The binder covers a surface of archaeal ribonuclease P protein component 2 where helices lie beside strands and loops, with nonpolar side chains set among charged ones.

Target sequence: MAQKLKALRPSLREKKRYMVFQVISGRPVTAQEASDAIMGACRQFLGELGMSRAGIIMLHDKWQQASQRGVMRISHKEVQNVRTALMLVRSIGSREAVITTKGMSGILRKAVQRFLLAPEGQPPAVPG

Starting minibinder, 70 residues: EEEEEKEEKIKELKKEIEELYKKMPLPGRDEYEEILKANLPPKEFLKKLIKVLFKFEDPIEEEYKKRFKQ

Structure prediction before any mutation:
């Protein structure tokens, strides 16, 4: 068992993407319900090896209960497959639901500012 | 190898998507059905399916929002 354990350089590390998603359902779901449905759908679509490559991390502390939006971190190589798996979701728990992607960024702060917390149509603040 | 396993998963995906579109009138159904009828090789099918899903993501979202509003 001869392996070059130190052959990998930091510049070869997987790049990550922060994907903002939204749940559309008749009754709002919890962060845990959304996470369970997403991880299950991704596991079913990508399989065990694909899940290992995707390295999905659900950022539960970023979940927005009112807007039903959350953030997940994904290896850049698997972003398209994860987004596809989300589009195949039809229910969360026993409730009819779909999940759409609002945007993504390689930088968490930008994903949060651009897609998680900035709802469209919000009137500008009036100075004074 | 893993190539045969991936082809089998894609065949299962085709069946699941076919059942999905039969149950619900979703934006993009016609384009999806054209892809099915073309009987494409698994890798080509997946590429075209992904494009259709992403093209119609916003219309599908709007359809479900309408369904859930009273």
């Amino acid at each position: 068992m001869a392996q070059k354990l130190k052959a990998l350089r930091p510049s070869l590390r997987e790049k990550k993407r922060y994907m903002v998603f939204q749940v559309i359902s008749g009754r709002p779901v919890t962060a845990q319900e959304a996470s369970d449905a997403i991880m299950g759908a991704c596991r079913q679509f990508l399989g065990e090896l694909g899940m290992s490559r995707a390295g999905i991390i659900m950022l539960h502390d970023k979940w927005q209960q009112a807007s039903q939006r959350g953030v997940m971190r994904i290896s850049h190589k698997e972003v398209q497959n994860v987004r596809t798996a989300l589009m195949l979701v039809r229910s969360i728990g026993s409730r009819e639901a779909v999940i759409t992607t609002k945007g993504m960024s390689g930088i968490l702060r930008k994903a949060v500012q651009r897609f998680l917390l900035a709802p469209e149509g919000q009137p500008p603040a009036v100075p004074g | 190898e893993e190539e045969e396993e991936k082809e089998e998963k894609i065949k299962e995906l085709k069946k699941e998507i076919e059942e999905l579109y039969k149950k619900m009138p979703l934006p993009g159904r016609d384009e999806y059905e054209e892809i099915l009828k073309a009987n494409l090789p698994p890798k080509e099918f997946l590429k075209k399916l992904i494009k259709v899903l992403f093209k119609f993501e916003d219309p599908i979202e709007e359809e479900y929002k309408k369904r859930f509003k009273q």

The binder's first helix lies against target Phe45, Leu88 and Arg90, while its third runs from the target helix bearing Gln80 and Arg83 across the strands to the loop at Gly26. All structures here, and all verdicts on binding, come from calculation rather than measurement. Each round makes a replacement in the running best, initially the starting design, and only improvements are carried forward.

## Round 1: Glu61Tyr

Problem: What does Glu61Tyr, in the binder's third helix, do to binding?

Solution: Computed binding goes down. Tyrosine still rests on the target's strand residues Ile24 and Thr100, but lacks glutamate's hydrogen bond to Thr100 and salt bridge with Lys102. Packing alone apparently cannot make up for those polar links.

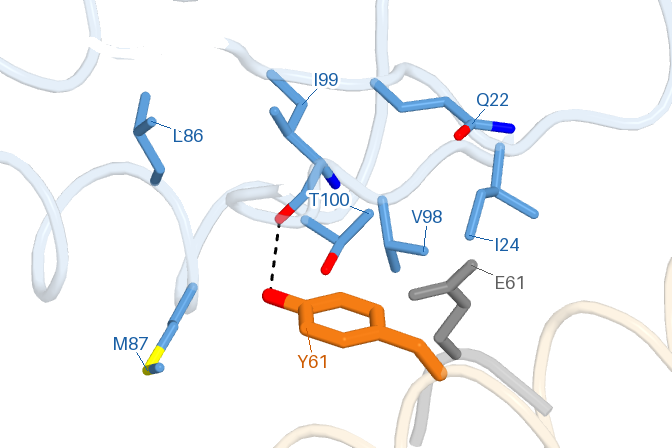
Glu61Tyr, with the old side chain gray, the new one orange, and target residues including Ile24 and Thr100 blue. Here and below, any dashes link polar atoms that lie close in one sampled model; some don't hold up in repeat predictions, and the text doesn't count them.

## Round 2: Phe54Gln

Problem: How does Phe54Gln fare, earlier in the same helix?

Solution: It is expected to reduce affinity. Phenylalanine lies against target Gln80 and Arg83; glutamine still touches Arg83 and forms a hydrogen bond to Gln80. That bond, which must compete with water, seems worth less than the ring's broad face.

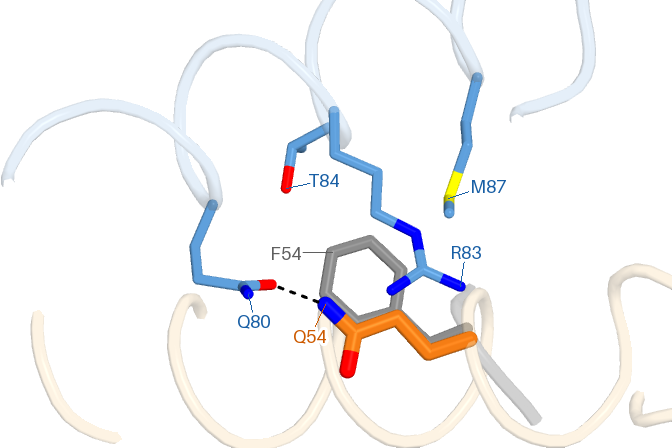
Phe54Gln beside target Gln80 and Arg83.

## Round 3: Arg67Tyr

Problem: What follows from Arg67Tyr, near the end of the third helix?

Solution: The calculation strongly disfavors it. Arginine forms a salt bridge with Glu96 on a target loop, which neutral tyrosine cannot reproduce. The variant has no reliably modelled position on the target, so blaming the lost charge is an inference.

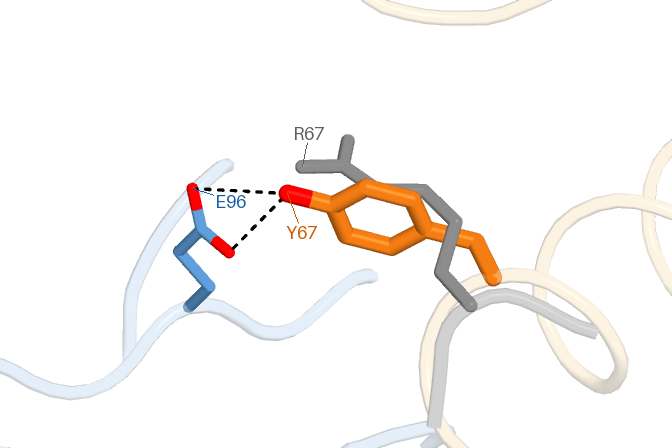
Arg67Tyr with target Glu96.

## Round 4: Glu57His

Problem: What is the effect of Glu57His, midway along the third helix?

Solution: Computed binding falls sharply. Histidine keeps glutamate's contact with target Thr100 and hydrogen bond to the Thr101 backbone, but loses the Arg83 salt bridge and the Met87 contact. Binder Ile17, Ile50 and Glu61 also lose interactions, suggesting that the acid helps seat the wider interface.

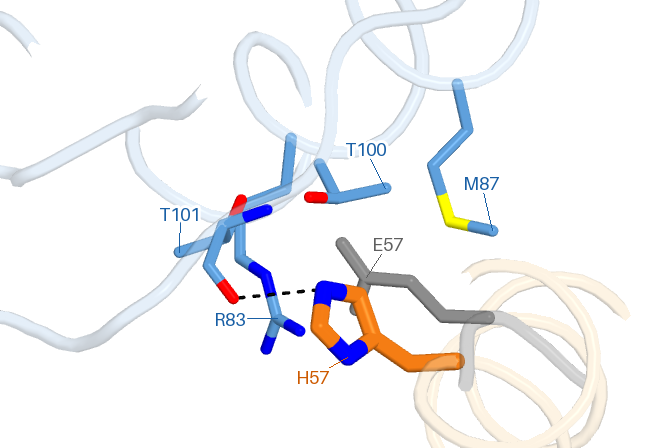
Glu57His among target Arg83, Met87, Thr100 and Thr101.

## Round 5: Tyr64Gln

Problem: How does the third helix take Tyr64Gln, an amide for a ring?

Solution: A large loss of affinity is predicted. Tyrosine lies over target Glu96 and Val98, where loop meets strand. The variant cannot be placed with confidence, but glutamine probably offers too little nonpolar surface to cover the valine.

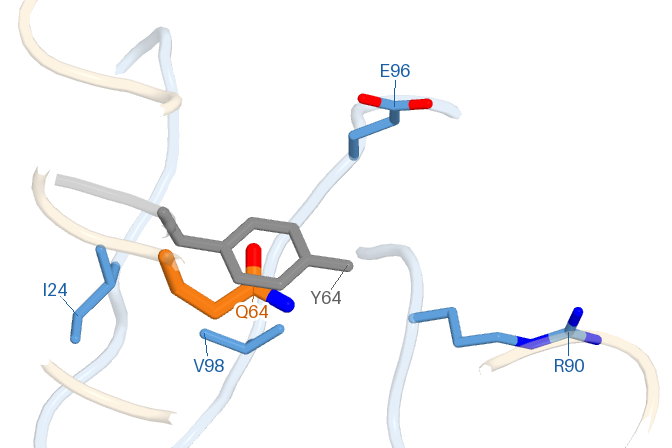
Tyr64Gln near target Glu96 and Val98.

## Round 6: Phe68Asn

Problem: What happens with Phe68Asn, at the tip of the third helix?

Solution: It is expected to reduce affinity greatly. Phenylalanine nestles against target Ile24, Ser25, Gly26 and Glu96. Small, polar asparagine presumably cannot fill that space, though its modelled complex is too uncertain to confirm this.

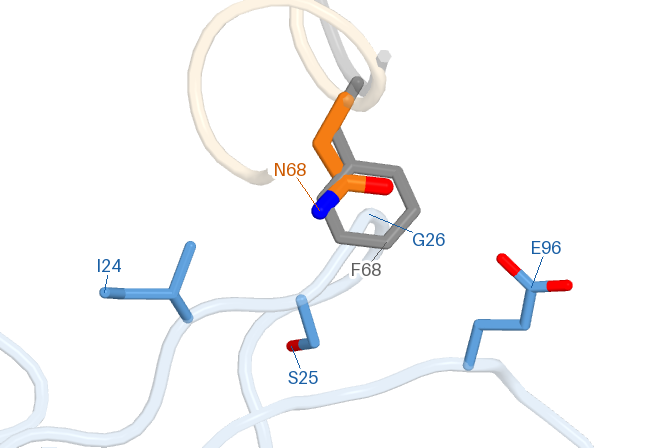
Phe68Asn with target Ile24, Ser25, Gly26 and Glu96.

## Round 7: Phe54Arg

Problem: How does Phe54Arg, a long basic side chain in the third helix, compare?

Solution: The calculation disfavors it. Arginine keeps the ring's contact with target Gln80, adds a hydrogen bond to it and reaches Met87, but puts positive charge beside Arg83, where the ring otherwise rests. As with glutamine, losing the ring seems costly, and repulsion may contribute.

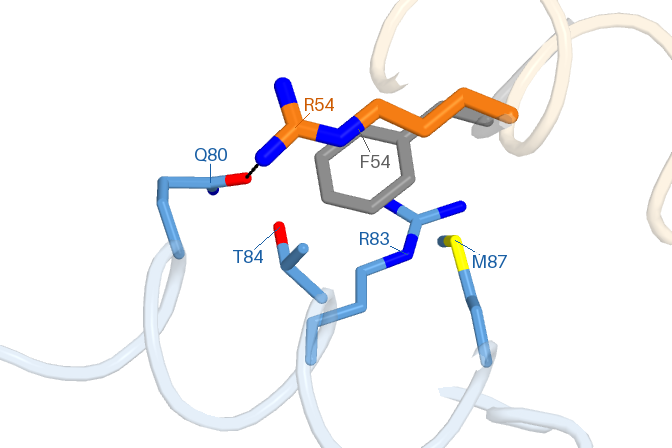
Phe54Arg beside target Gln80, Arg83 and Met87.

## Round 8: Tyr64Glu

Problem: What does the added acid of Tyr64Glu do?

Solution: Computed binding drops steeply, and no dependable arrangement of the complex emerges. Glutamate removes the aromatic cover from target Val98 and could repel Glu96. Since neutral glutamine also fares badly, the missing ring is the likelier shared cause.

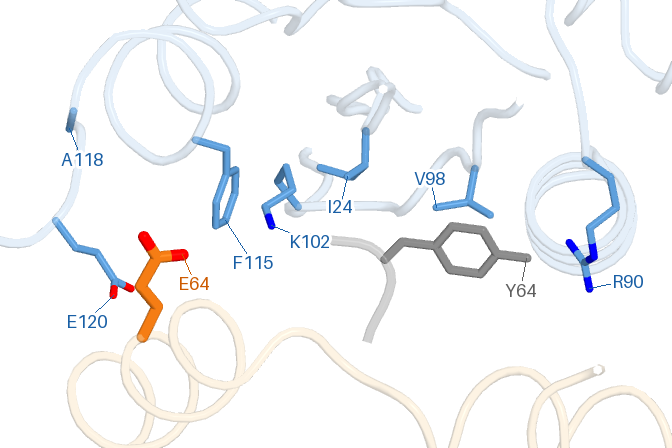
Tyr64Glu laid onto the running best's pose, with target Ile24, Arg90 and Val98.

## Round 9: Tyr64Asn

Problem: Where does Tyr64Asn, with its short amide, leave the design?

Solution: Predicted affinity is far below that of the running best. The variant's placement is uncertain, but asparagine seems even less able than glutamine to span target Glu96 and Val98 as tyrosine does.

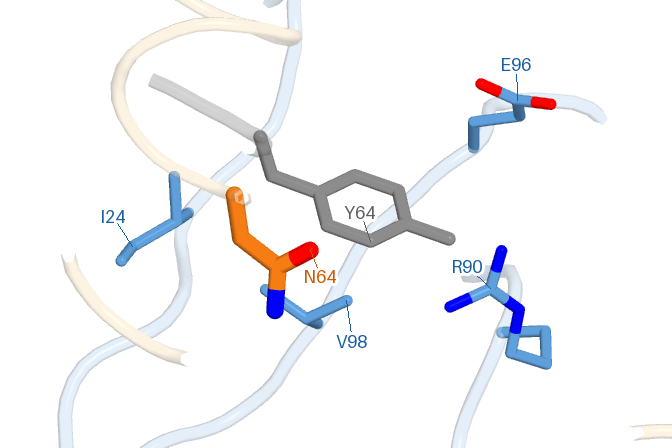
Tyr64Asn near target Glu96 and Val98.

## Round 10: Phe68His

Problem: What comes of exchanging one ring for another in Phe68His?

Solution: This replacement is heavily disfavored by the calculation, which yields no trustworthy binding geometry. Histidine is smaller and more polar than phenylalanine, so the patch around target Ile24 and Gly26 appears to need hydrophobic bulk as well as flatness.

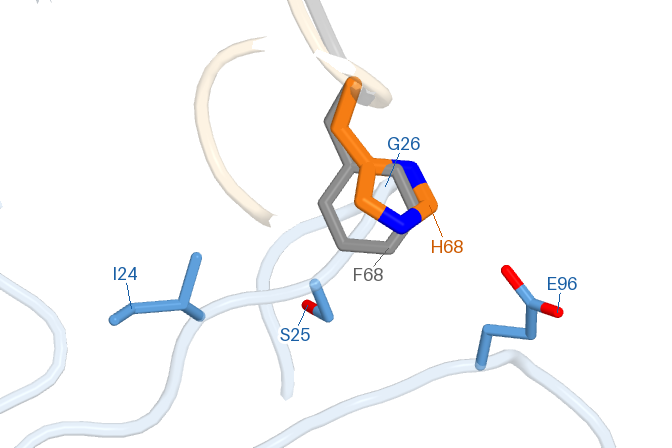
Phe68His with target Ile24, Ser25, Gly26 and Glu96.

## Round 11: Ile60Trp

Problem: How does the extra bulk of Ile60Trp, in the third helix, affect binding?

Solution: Computed binding goes down a long way. Isoleucine only grazes target Met87, so lost contacts hardly explain the result. Tryptophan may crowd the interface, but the variant is too poorly located to show a clash.

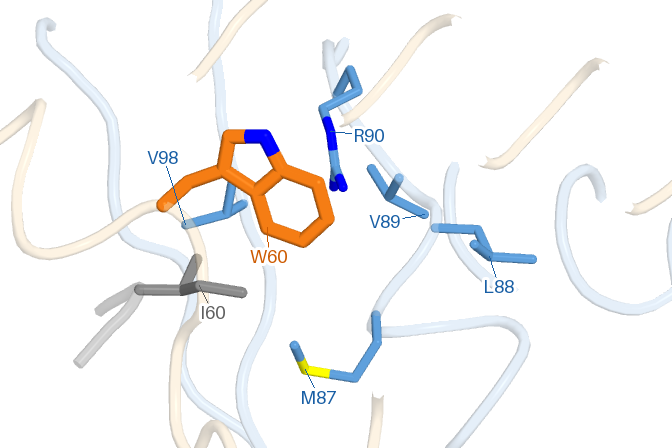
Ile60Trp overlaid on the running best's pose, with target Met87, Arg90 and Val98.

## Round 12: Leu20Phe

Problem: What does Leu20Phe do in the binder's first helix?

Solution: Predicted affinity is essentially unchanged, and leucine stays. Either side chain leans on Arg90 in a target loop, so the ring seems to add nothing useful. Binder Tyr64 loses its contact with target Glu96 at no evident net cost.

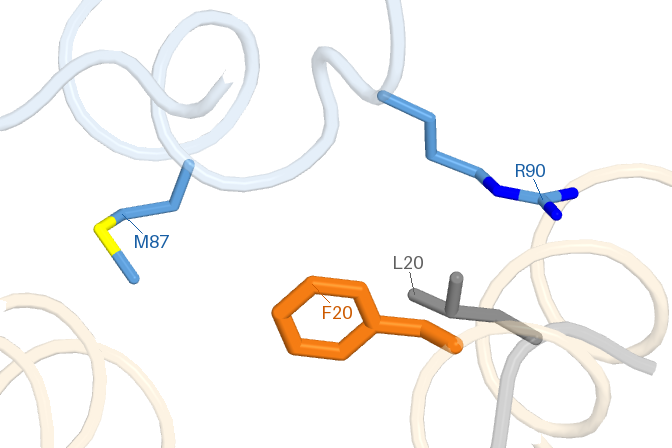
Leu20Phe beside target Met87 and Arg90.

## Round 13: Arg67Asn

Problem: How is Arg67Asn, a change to a short neutral side chain, judged?

Solution: It is expected to reduce affinity severely, and the modelled complex is unreliable. Asparagine and tyrosine differ greatly in size, yet neither can form arginine's salt bridge with target Glu96, which points to charge as the missing feature.

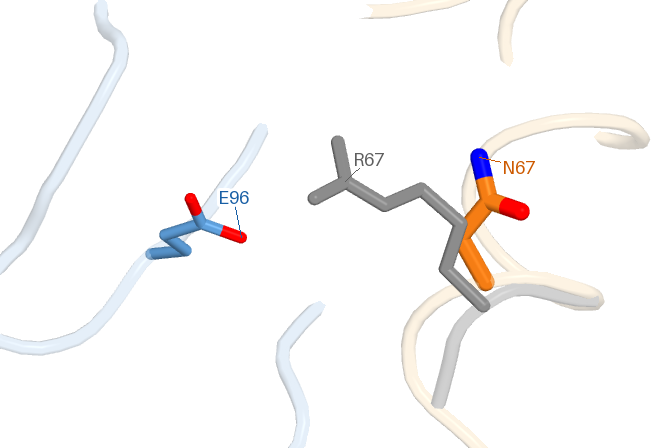
Arg67Asn with target Glu96.

## Round 14: Glu61Phe

Problem: What results when Glu61Phe turns an acid into a nonpolar ring?

Solution: Computed binding declines. Like tyrosine, phenylalanine preserves the packing against target Ile24 and Thr100 while giving up the Thr100 hydrogen bond and Lys102 salt bridge. Binder Glu57 picks up a hydrogen bond to Thr100, apparently too little to compensate.

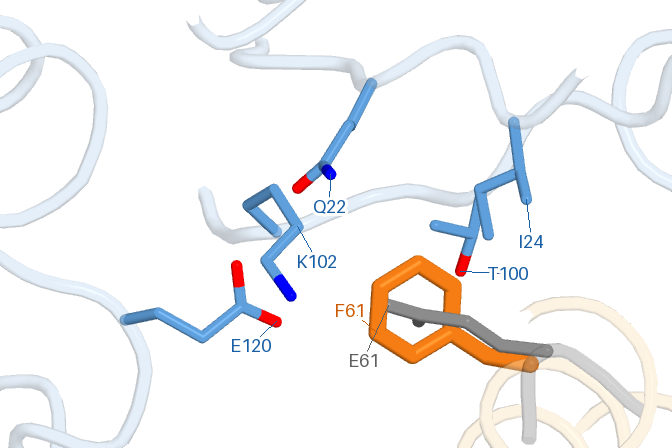
Glu61Phe among target Ile24, Thr100 and Lys102.

## Round 15: Glu57Arg

Problem: What does the charge reversal Glu57Arg bring?

Solution: The calculation disfavors it by a wide margin, without settling on a credible complex. Glutamate links target Arg83 to the Thr101 backbone. Arginine, like histidine, forfeits that salt bridge, the probable cause, and may also repel Arg83.

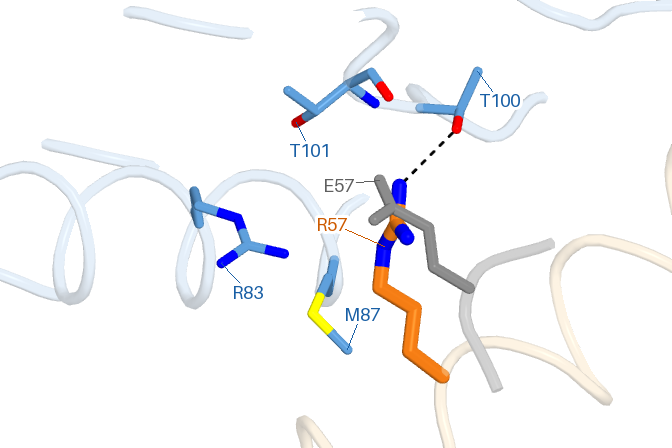
Glu57Arg among target Arg83, Met87, Thr100 and Thr101.

## Round 16: Glu61Asp

Problem: How does Glu61Asp, the same charge on a shorter side chain, perform?

Solution: Predicted affinity falls greatly, and the starting design remains the running best. The variant's geometry is uncertain, but aspartate may fall short of target Lys102 and also lose the packing against Ile24 and Thr100. That would explain why the rings, which keep this packing, cost less.

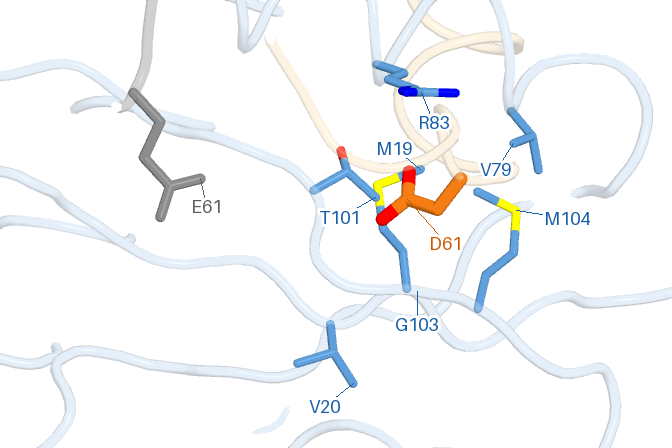
Glu61Asp laid onto the running best's pose, with target Arg83, Thr101 and Gly103.

## Round 17: Ile50Met

Problem: What is the effect of Ile50Met, early in the third helix?

Solution: It is expected to enhance affinity and joins the running best. Isoleucine touches Gln80 and Thr84 on a target helix; methionine keeps Thr84 and exchanges Gln80 for Asn81. Its flexible, unbranched chain may follow this surface more closely.

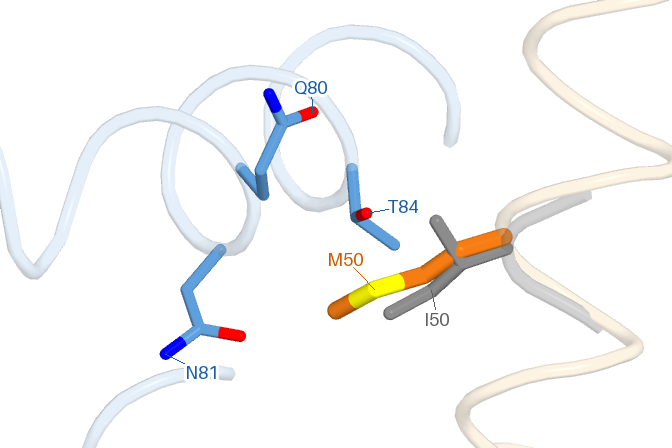
Ile50Met beside target Gln80, Asn81 and Thr84.

## Round 18: Glu16Val

Problem: With binder Met50 in place, how does Glu16Val fare in the first helix?

Solution: Computed binding goes up sharply, and the replacement is kept. Glutamate has a hydrogen bond to target Gln44 and a salt bridge with Arg90; valine instead sits against Leu88. Binder Leu20 leaves target Arg90, but binder Leu13 and Ile60 gain contact with target Thr84 and Val98, respectively, and binder Tyr64 gains a hydrogen bond to Glu96. A compact nonpolar partner for Leu88 may let both helices settle better.

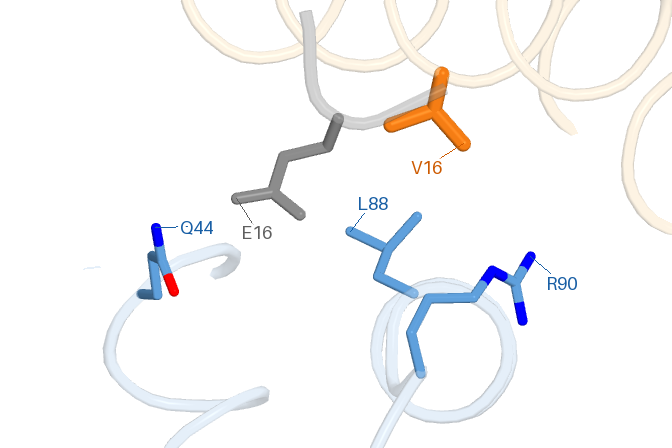
Glu16Val with target Gln44, Leu88 and Arg90.

## What this target wants

The best design overall is Glu16Val+Ile50Met, with a confidently modelled interface and predicted binding far above that of the start.

Final sequence: EEEEEKEEKIKELKKVIEELYKKMPLPGRDEYEEILKANLPPKEFLKKLMKVLFKFEDPIEEEYKKRFKQ

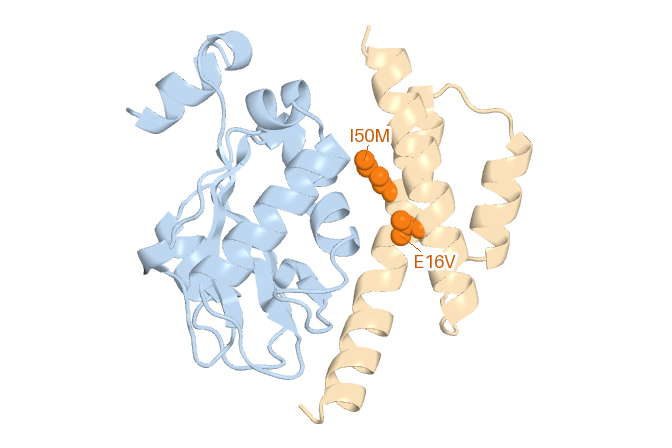
The whole final complex, with the target pale blue, the binder pale orange, and the Glu16Val+Ile50Met side chains as orange spheres.

The predictions favor a third helix that alternates charged and aromatic anchors. Binder Glu57, Glu61 and Arg67 pair with target Arg83, Lys102 and Glu96, respectively, and position 61 appears to need glutamate's length as well as its charge. Binder Phe54 covers target Arg83 and Thr84, Tyr64 covers Glu96 and Val98, and Phe68 covers Ile24 through Gly26.

Against the target's helices, the calculation prefers nonpolar side chains: a compact valine at binder position 16 for Leu88, and a flexible methionine at 50 for Phe45 and Asn81. Binder position 20 accepts leucine or phenylalanine.

The predictions argue against removing or shortening the charged anchors, trading the aromatic anchors for more polar residues, or putting tryptophan at binder position 60. They also suggest weighing each polar contact in its setting, since a new hydrogen bond at binder position 54 does not repay the lost ring, whereas the salt bridge at 16 is worth trading for nonpolar packing.